# Mutational analysis of a minibinder against an iron-dependent repressor protein

The target is a bacterial protein containing an iron-dependent repressor metal-binding and dimerisation domain.

Target sequence: MSNEVWKEFAAHEVTHSVAHYLTTIQELRQVKGYAILKDVADGLQVTKGSVSVQIKNLKERGLVTEIDRHHLCLTEDGEKVAMQVVYNREVVTTFFHKVLGLDPESAEIDACKIEHLLSHEASEKLLGLVQLLSQDEPVVASFLKKFNSFKVTCPEHENCDVCEDVCLEGQ

Starting binder sequence: MKLTKKEVEELFDKAIEKYKKAKIKSPSIQKMILSNLIYFKVLIVAFMKDEEVDEFDLRRVGRLFNYLKFYIKEKKQ

Co-folded model of the target and the binder:
């Protein structure tokens, strides 16, 4: 059981790393017109050896290719992954900041942590919810008033002896 | 730099029309860019109640448009 959970966390870190490599390569090509291994290493604040290993992996997956011998470029599949990551980031950032009320920096940081995890369908549903909640309608205003004043309740709060140190009630 | 809600909407509309006319070799990439522009417009404009765009949304608009400029220049070849 613990080994399964650890393997799942490790897979998440690899997936998170993949998202950052792809978006970094894309941004470098946007800003400089090219992306080389050194610039990726500098941008991600990791060693050139680590970048070399991960770039080899991304090439084997068909997400990255080289042009002009040493310039990194995204394949069509790599571009689609990067664009999906950016789309997810913007949807989640807006939800965290505009709906949940997180400050802008916290919203962006937390969105960055989960942007690679959402399916396109989940992001579209979340976009729809965000758009609905932005409408100037009486039912939305009533919901948001209730939501913003709502406090998490525990059904066992009077006799609870389970979550003594981290009880969600009263947060 | 200060933008109004209408000016942000116009920026997205101009970008959408520009990408519709762009000769991008990959039809699926072009479709994805257009889809993202449409959804970003919806997402960013949804909470704009004031005529002036706040700093958070202005930075997001700037980042998104910088991210997209690359595709126009590189795909025109």
């Amino acid at each position: 059981m613990s080994n399964e959970v650890w393997k799942e966390f490790a897979a998440h870190e690899v997936t998170h790393s993949v998202a950052h490599y792809l978006t970094t390569i894309q941004e470098l090509r946007q800003v400089k017109g090219y992306a080389i291994l050194k610039d990726v290493a500098d941008g991600l604040q990791v060693t050139k050896g680590s970048v070399s290993v991960q770039i080899k992996n991304l090439k084997e997956r068909g997400l990255v290719t080289e042009i002009d011998r040493h310039h990194l470029c995204l394949t069509e599949d790599g571009e689609k992954v990067a664009m999906q990551v950016v789309y997810n980031r913007e949807v989640v950032t807006t939800f965290f900041h505009k709906v949940l009320g997180l400050d802008p920096e916290s919203a962006e940081i937390d969105a960055c942590k989960i942007e690679h995890l959402l399916s396109h369908e989940a992001s579209e549903k979340l976009l729809g919810l965000v758009q609905l909640l932005s409408q100037d309608e009486p039912v939305v205003a009533s919901f948001l008033k209730k939501f913003n004043s709502f406090k998490v309740t525990c059904p066992e709060h009077e006799n609870c002896d389970v979550c003594e140190d981290v009880c969600l009630e009263g947060q | 730099m200060k933008l109004t809600k209408k000016e942000v909407e116009e920026l997205f509309d101009k970008a959408i029309e520009k990408y519709k006319k762009a000769k991008i070799k990959s039809p699926s990439i072009q479709k994805m860019i257009l889809s993202n522009l449409i959804y970003f417009k919806v997402l960013i404009v949804a909470f704009m109640k004031d005529e002036e765009v706040d700093e958070f949304d202005l930075r997001r608009v700037g980042r998104l448009f910088n991210y997209l400029k690359f595709y126009i220049k590189e795909k025109k070849q």

All structures and binding effects described here, however plausible, are computed rather than measured.

## Step 1. Leu43Thr and Arg60Tyr

The predicted result of the binder mutations Leu43Thr and Arg60Tyr is that binding deteriorates sharply. Leu43 originally nestles among target Glu90, Val91, Thr94, Leu127 and Val130, while Arg60 forms a salt bridge with target Glu90 and hydrogen bonds to its backbone and to Thr94. The mutant cannot be placed reliably, perhaps because it gives up hydrophobic bulk and charge pairing together. The starting design remains the current lead.

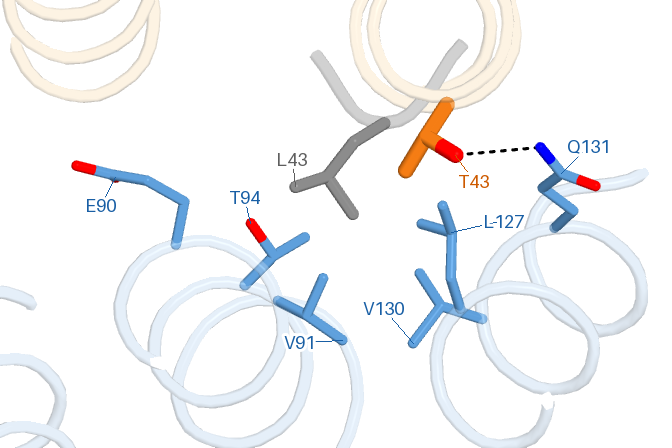
Leu43Thr, with the old side chain gray, the new one orange, and target residues including Val91, Leu127 and Val130 blue. Here and below, any dashes link polar atoms that lie close in one sampled model; the text goes by what most predictions agree on, which may be fewer bonds.

## Step 2. Met32Leu and Phe47Met

Once Met32Leu and Phe47Met are introduced, the modelled interaction persists essentially unaltered. Leu32 keeps target Lys80 and Met83 but loses Gln84, and Met47 meets the same target residues as the ring it replaces: Thr94, Lys98, Val130 and Ser134. These hydrophobic substitutes appear adequate, but neither is kept.

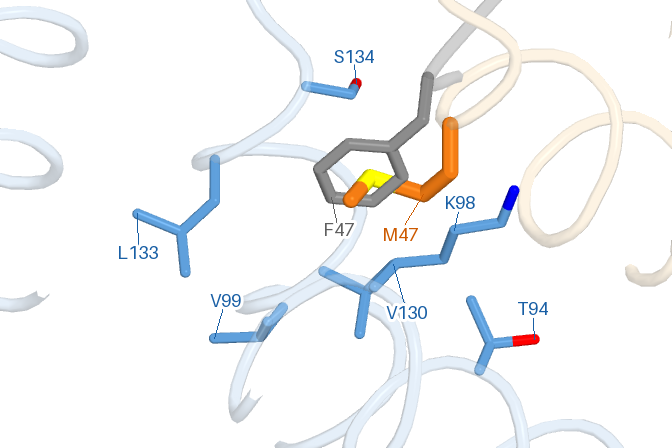
Phe47Met beside target Thr94, Lys98, Val130 and Ser134.

## Step 3. Asp54Glu and Phe56Met

Computationally, the binder carrying Asp54Glu and Phe56Met binds comparably to the current lead. The longer Glu54 preserves the salt bridge to target Lys98 and adds a hydrogen bond to His97. Met56 still covers target His97, Pro104 and Glu108, but not Thr93 or Lys98. Gain and loss may cancel, and the lead is unchanged.

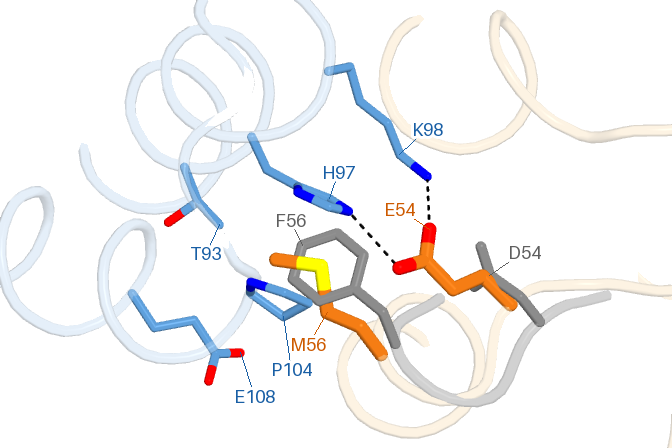
Phe56Met and Asp54Glu near target His97, Lys98 and Pro104.

## Step 4. Ser26Ala and Asp54Glu

When Ser26Ala and Asp54Glu are introduced, the predicted complex is about as tight as before. Alanine lacks the hydroxyl that bonds to target Glu76, whereas Glu54 again reaches target His97 and Lys98. This exchange of polar loop contacts brings no evident benefit and is not adopted.

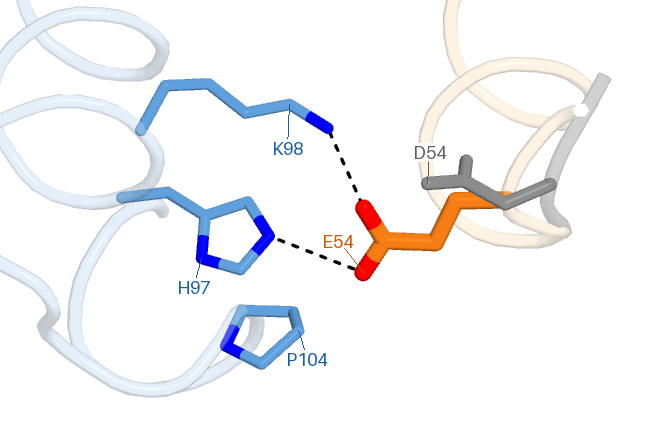
Asp54Glu with target His97, Lys98 and Pro104.

## Step 5. Phe47Tyr and Asn66Met

The modelled complex suggests that Phe47Tyr with Asn66Met does not appreciably change binding. Tyr47 preserves the ring's packing and adds hydrogen bonds to the backbone of target Val130 and Ser134. Met66, however, only grazes target Gln30 and Val31, losing a backbone hydrogen bond to Gln30, and binder Tyr71 loses its bond to target Glu79. The current lead stands.

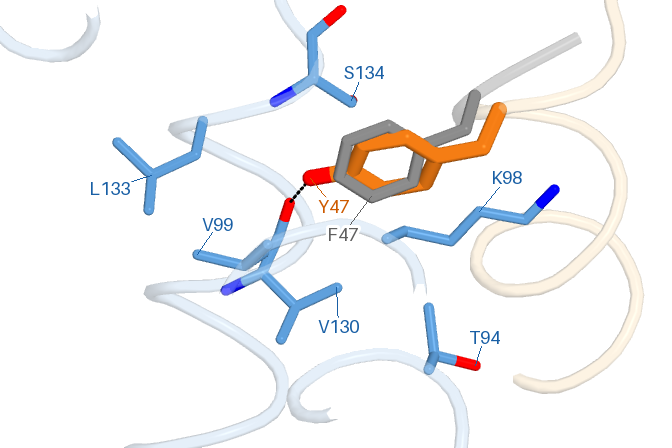
Phe47Tyr beside target Thr94, Val130 and Ser134.

## Step 6. Ser28Phe and Tyr71Asp

For Ser28Phe with Tyr71Asp, the prediction is that binding deteriorates. Phe28 trades hydrogen bonds to target Glu76 and Lys80 for packing against Glu4, Val5 and Lys80. Asp71 keeps none of the tyrosine's contacts with target Gln26 and Glu79, and binder Phe70 comes away from target Arg29 and Gln30. A short carboxylate probably suits acidic Glu79 poorly, although either mutation could be responsible. Both are discarded.

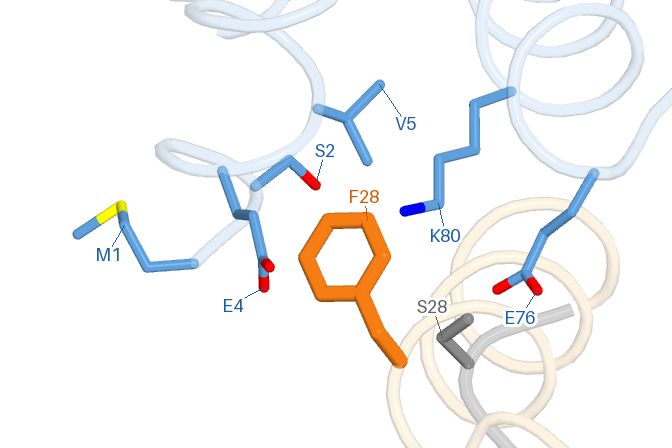
Ser28Phe near target Glu4, Val5, Glu76 and Lys80.

## Step 7. Met32Phe and Phe56Val

Once Met32Phe and Phe56Val are introduced, the computed interaction weakens, and neither is retained. Phe32 holds target Lys80 and Met83 but loses Gln84, as leucine does in step 2. Val56 touches only target Pro104. Since methionine is tolerated at position 56, valine's short reach is a plausible cause, though the bulkier Phe32 may contribute.

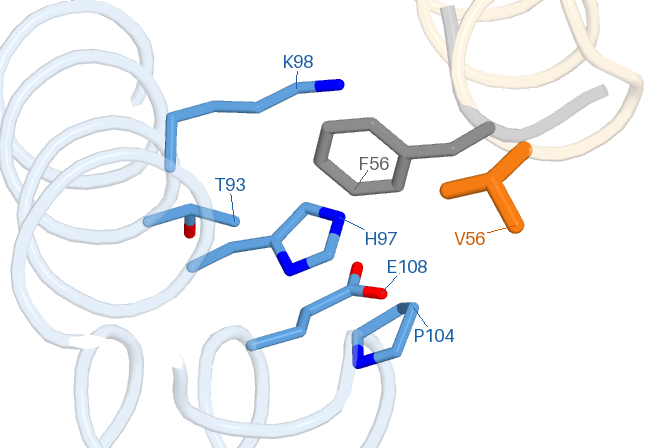
Phe56Val with target Thr93, His97, Pro104 and Glu108.

## Step 8. Phe47Glu and Tyr67Phe

Computationally, the binder carrying Phe47Glu and Tyr67Phe binds less favorably than the current lead. Glu47 hydrogen-bonds to target Ser134 and stays against Lys98, but abandons Thr94 and Val130. Phe67 keeps target Gln26 and Val86 and adds Met83. Placing a charge in the partly hydrophobic site at position 47 seems the likelier liability. The pair is dropped.

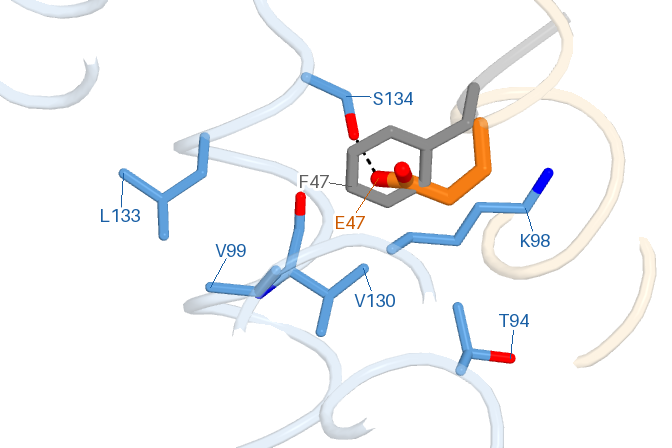
Phe47Glu near target Thr94, Lys98, Val130 and Ser134.

## Step 9. Phe40Leu and Asp57Ser

With Phe40Leu and Asp57Ser, the complex is essentially no different in predicted strength. Leu40 retains target Tyr87 and Glu90 but not Val86, and Ser57 forfeits a salt bridge to target Lys98. That bridge may be dispensable because binder Asp54 also pairs with this lysine. The lead is unchanged.

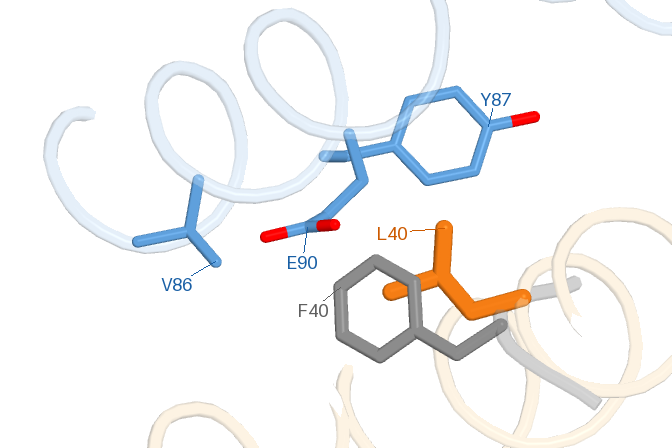
Phe40Leu beside target Val86, Tyr87 and Glu90.

## Step 10. Phe47Tyr and Phe70Tyr

The modelled complex suggests that Phe47Tyr with Phe70Tyr tightens binding. Both rings keep their packing while gaining hydrogen bonds, Tyr47 to the backbone of target Val130 and Ser134, and Tyr70 to target Glu79. Adding polar partners without sacrificing buried surface is a reasonable explanation, but Tyr47 gives no net gain alongside Met66 in step 5, so the credit cannot be divided. This variant becomes the current lead.

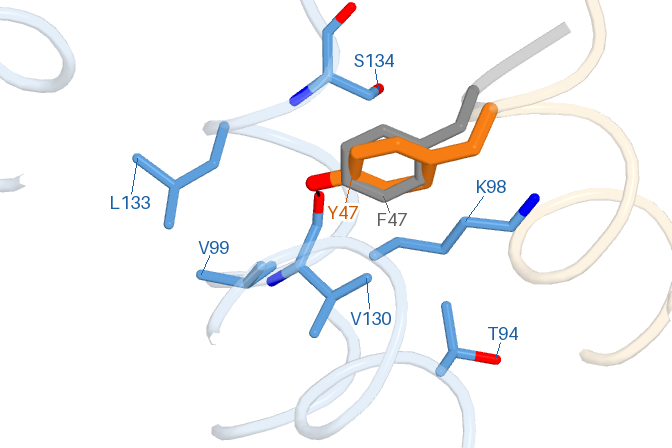
Phe47Tyr with target Lys98, Val130 and Ser134.

## Step 11. Ser35Lys and Phe40Leu

For Ser35Lys with Phe40Leu, the expectation is that binding holds steady. Whereas Ser35 has no persistent partner, Lys35 hydrogen-bonds to target His120 and pairs with Glu124. Leu40 preserves the packing against target Tyr87 and Glu90. The added contacts do not explain the unchanged outcome, and the variant is set aside.

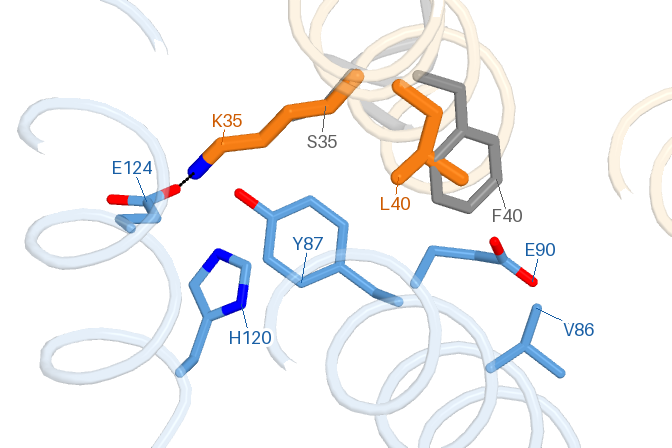
Phe40Leu and Ser35Lys near target Tyr87, Glu90, His120 and Glu124.

## Step 12. Phe40Leu and Tyr70Ile

Once Phe40Leu and Tyr70Ile are introduced, the predicted interaction strengthens, and both pass into the current lead. Leu40 still meets target Tyr87 and Glu90, and Ile70 still meets target Arg29 and Gln30, though without the bond to Glu79. Binder Ile33 gains target Met83, but other contacts disappear, so the contacts offer no clear explanation. The neutral outcomes with Leu40 in steps 9 and 11 hint at a role for Ile70 without isolating it.

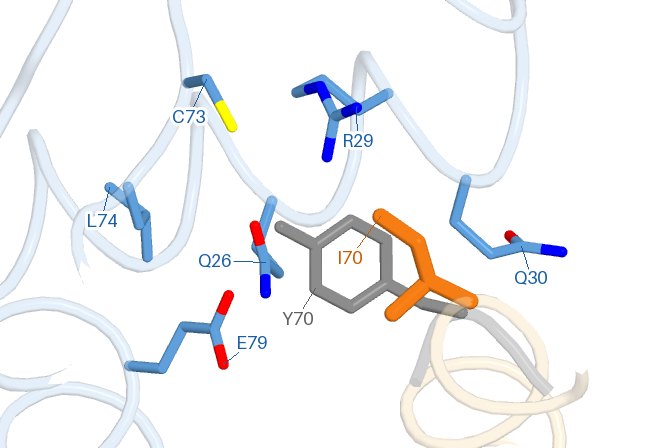
Tyr70Ile beside target Gln26, Arg29, Gln30 and Glu79.

## Step 13. Tyr47Leu and Ile70Phe

Computationally, the binder carrying Tyr47Leu and Ile70Phe binds far less favorably than the current lead and is rejected. No dependable bound arrangement emerges. Because the starting design accommodates Phe70, suspicion falls on Leu47, which cannot reproduce the tyrosine's bonds to target Val130 and Ser134. Yet phenylalanine and methionine manage without those bonds, so leucine's branched shape, or the combination, may be the problem.

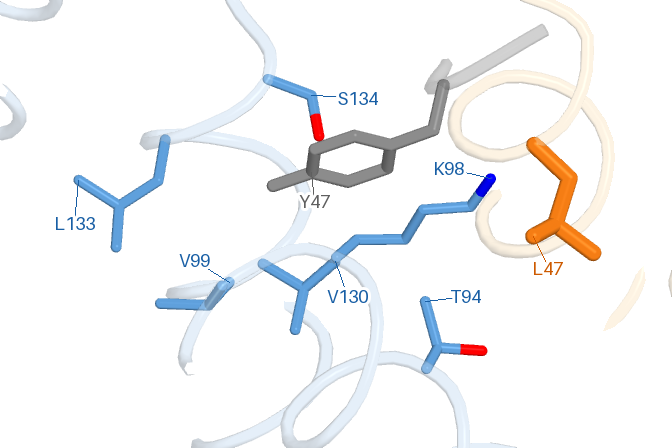
Tyr47Leu with target Thr94, Lys98, Val130 and Ser134.

## Step 14. Ile29Arg and Tyr71Phe

When Ile29Arg and Tyr71Phe are introduced, the predicted complex is much weaker. Arg29 forms a salt bridge with target Glu79 but surrenders the isoleucine's packing against Glu76, Lys80 and Met83. Phe71 loses both the hydrogen bond to target Gln26 and contact with Glu79 and Met83, suggesting that the hydroxyl helps seat the ring. Either loss could be costly, and neither mutation is kept.

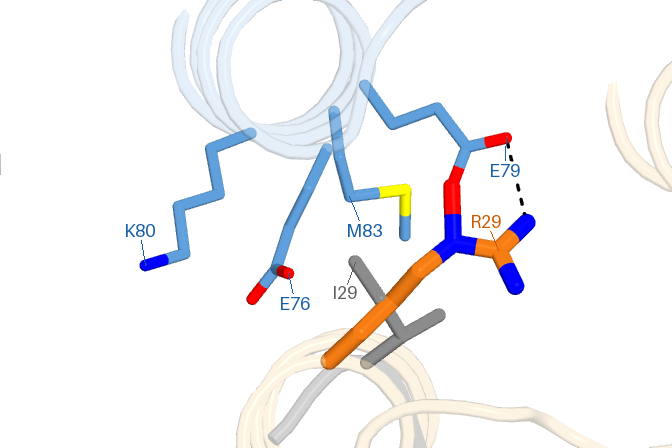
Ile29Arg near target Glu76, Glu79, Lys80 and Met83.

## Step 15. Tyr39Arg and Asp54Asn

The modelled complex suggests that Tyr39Arg with Asp54Asn loosens binding, so the current lead stands. Arg39 keeps target Leu127 and adds Tyr87 and a salt bridge to Glu124. Position 54 only brushes target Lys98, before and after. These contacts do not account for the decline, although desolvating arginine or removing negative charge near the lysine might.

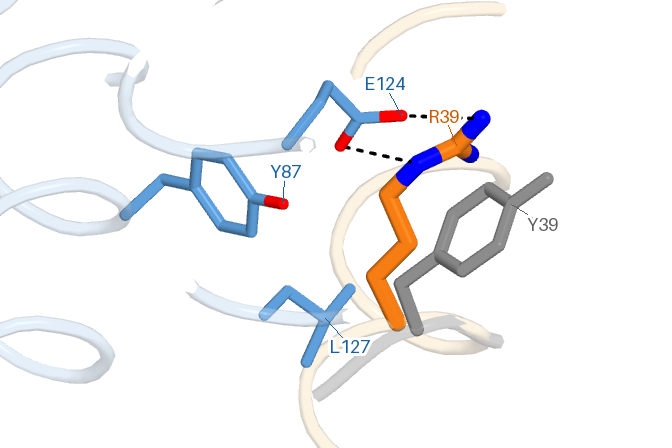
Tyr39Arg beside target Tyr87, Glu124 and Leu127.

## Step 16. Phe56Arg and Arg59Pro

The predicted result of Phe56Arg and Arg59Pro is that binding deteriorates severely. In the current lead, Phe56 lies against target Thr93, His97, Pro104 and Glu108, and binder Arg59 pairs with that same glutamate. The mutant has no trustworthy binding mode and is discarded. Proline probably disrupts the binder's third helix, while arginine may replace the ring poorly.

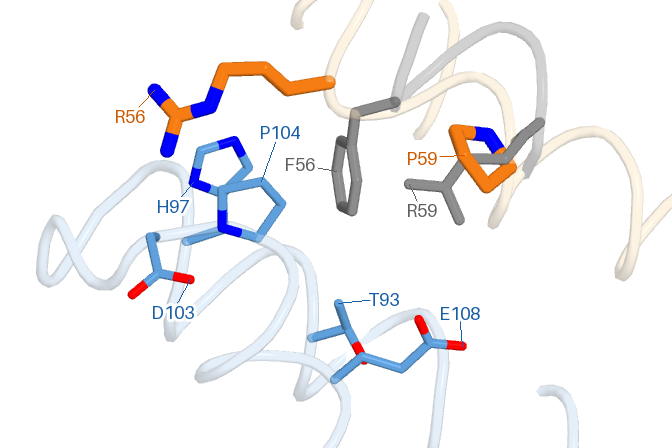
Phe56Arg and Arg59Pro with target His97, Pro104 and Glu108.

## Step 17. Tyr39Ala and Leu68Phe

Once Tyr39Ala and Leu68Phe are introduced, the computed interaction strengthens, and both are retained. Position 39 exchanges target Leu127 for Tyr87, and Phe68 reaches target Met83, whereas Leu68 has no stable contact. Binder Asn36 also gains hydrogen bonds to the backbone of target Met83 and Tyr87, while some contacts with Lys80 and Gln84 lapse. Removing bulk at one site and adding it at another may let the helices settle more favorably.

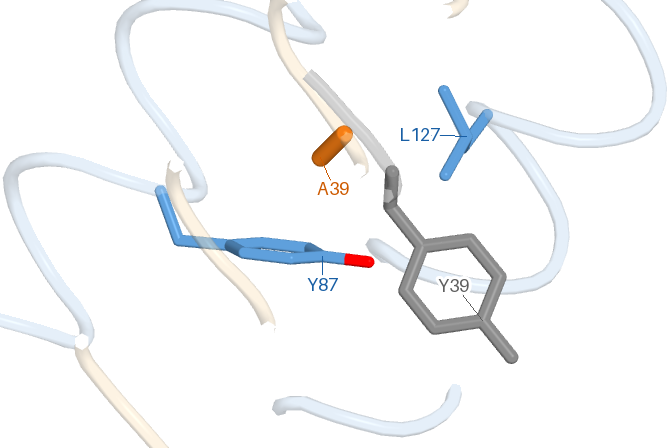
Tyr39Ala with target Tyr87 and Leu127.

## The resulting design and the target's preferences

The best design is the product of step 17. It carries Tyr39Ala, Phe40Leu, Phe47Tyr, Leu68Phe and Phe70Ile relative to the starting binder and is predicted to bind far better.

Final binder sequence: MKLTKKEVEELFDKAIEKYKKAKIKSPSIQKMILSNLIALKVLIVAYMKDEEVDEFDLRRVGRLFNYFKIYIKEKKQ

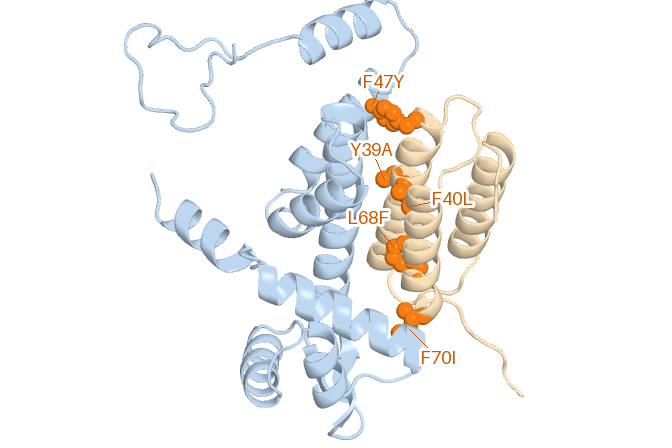
The final complex, with the target pale blue, the binder pale orange, and side chains that differ from the start as orange spheres.

Because every step pairs two mutations, preferences at single positions remain inferences. On the binder's second helix, the predictions favor hydrophobic Leu43 against target Val91, Leu127 and Val130, and Tyr47, which combines packing with a hydrogen bond to the target backbone. Alanine suffices at position 39 and leucine at 40. They also favor surrounding target Met83 with nonpolar surface from binder Ile29, Met32, Ile33, Phe68 and Tyr71.

On the third helix, the predictions favor phenylalanine or methionine at 56, arginine at 60 to pair with target Glu90, isoleucine at 70, and tyrosine at 71 to bond with target Gln26 and Glu79. The polar contacts of binder positions 26 and 57 appear more expendable.

The disfavored variants carry threonine at 43, glutamate or leucine at 47, valine or arginine at 56, proline within the third helix, or a replacement for Arg60 or Tyr71. Those with new salt bridges from positions 29, 35 or 39 show no predicted gain. Overall, the predictions favor well-fitted hydrophobic side chains, with polar contacts added where they leave that packing intact.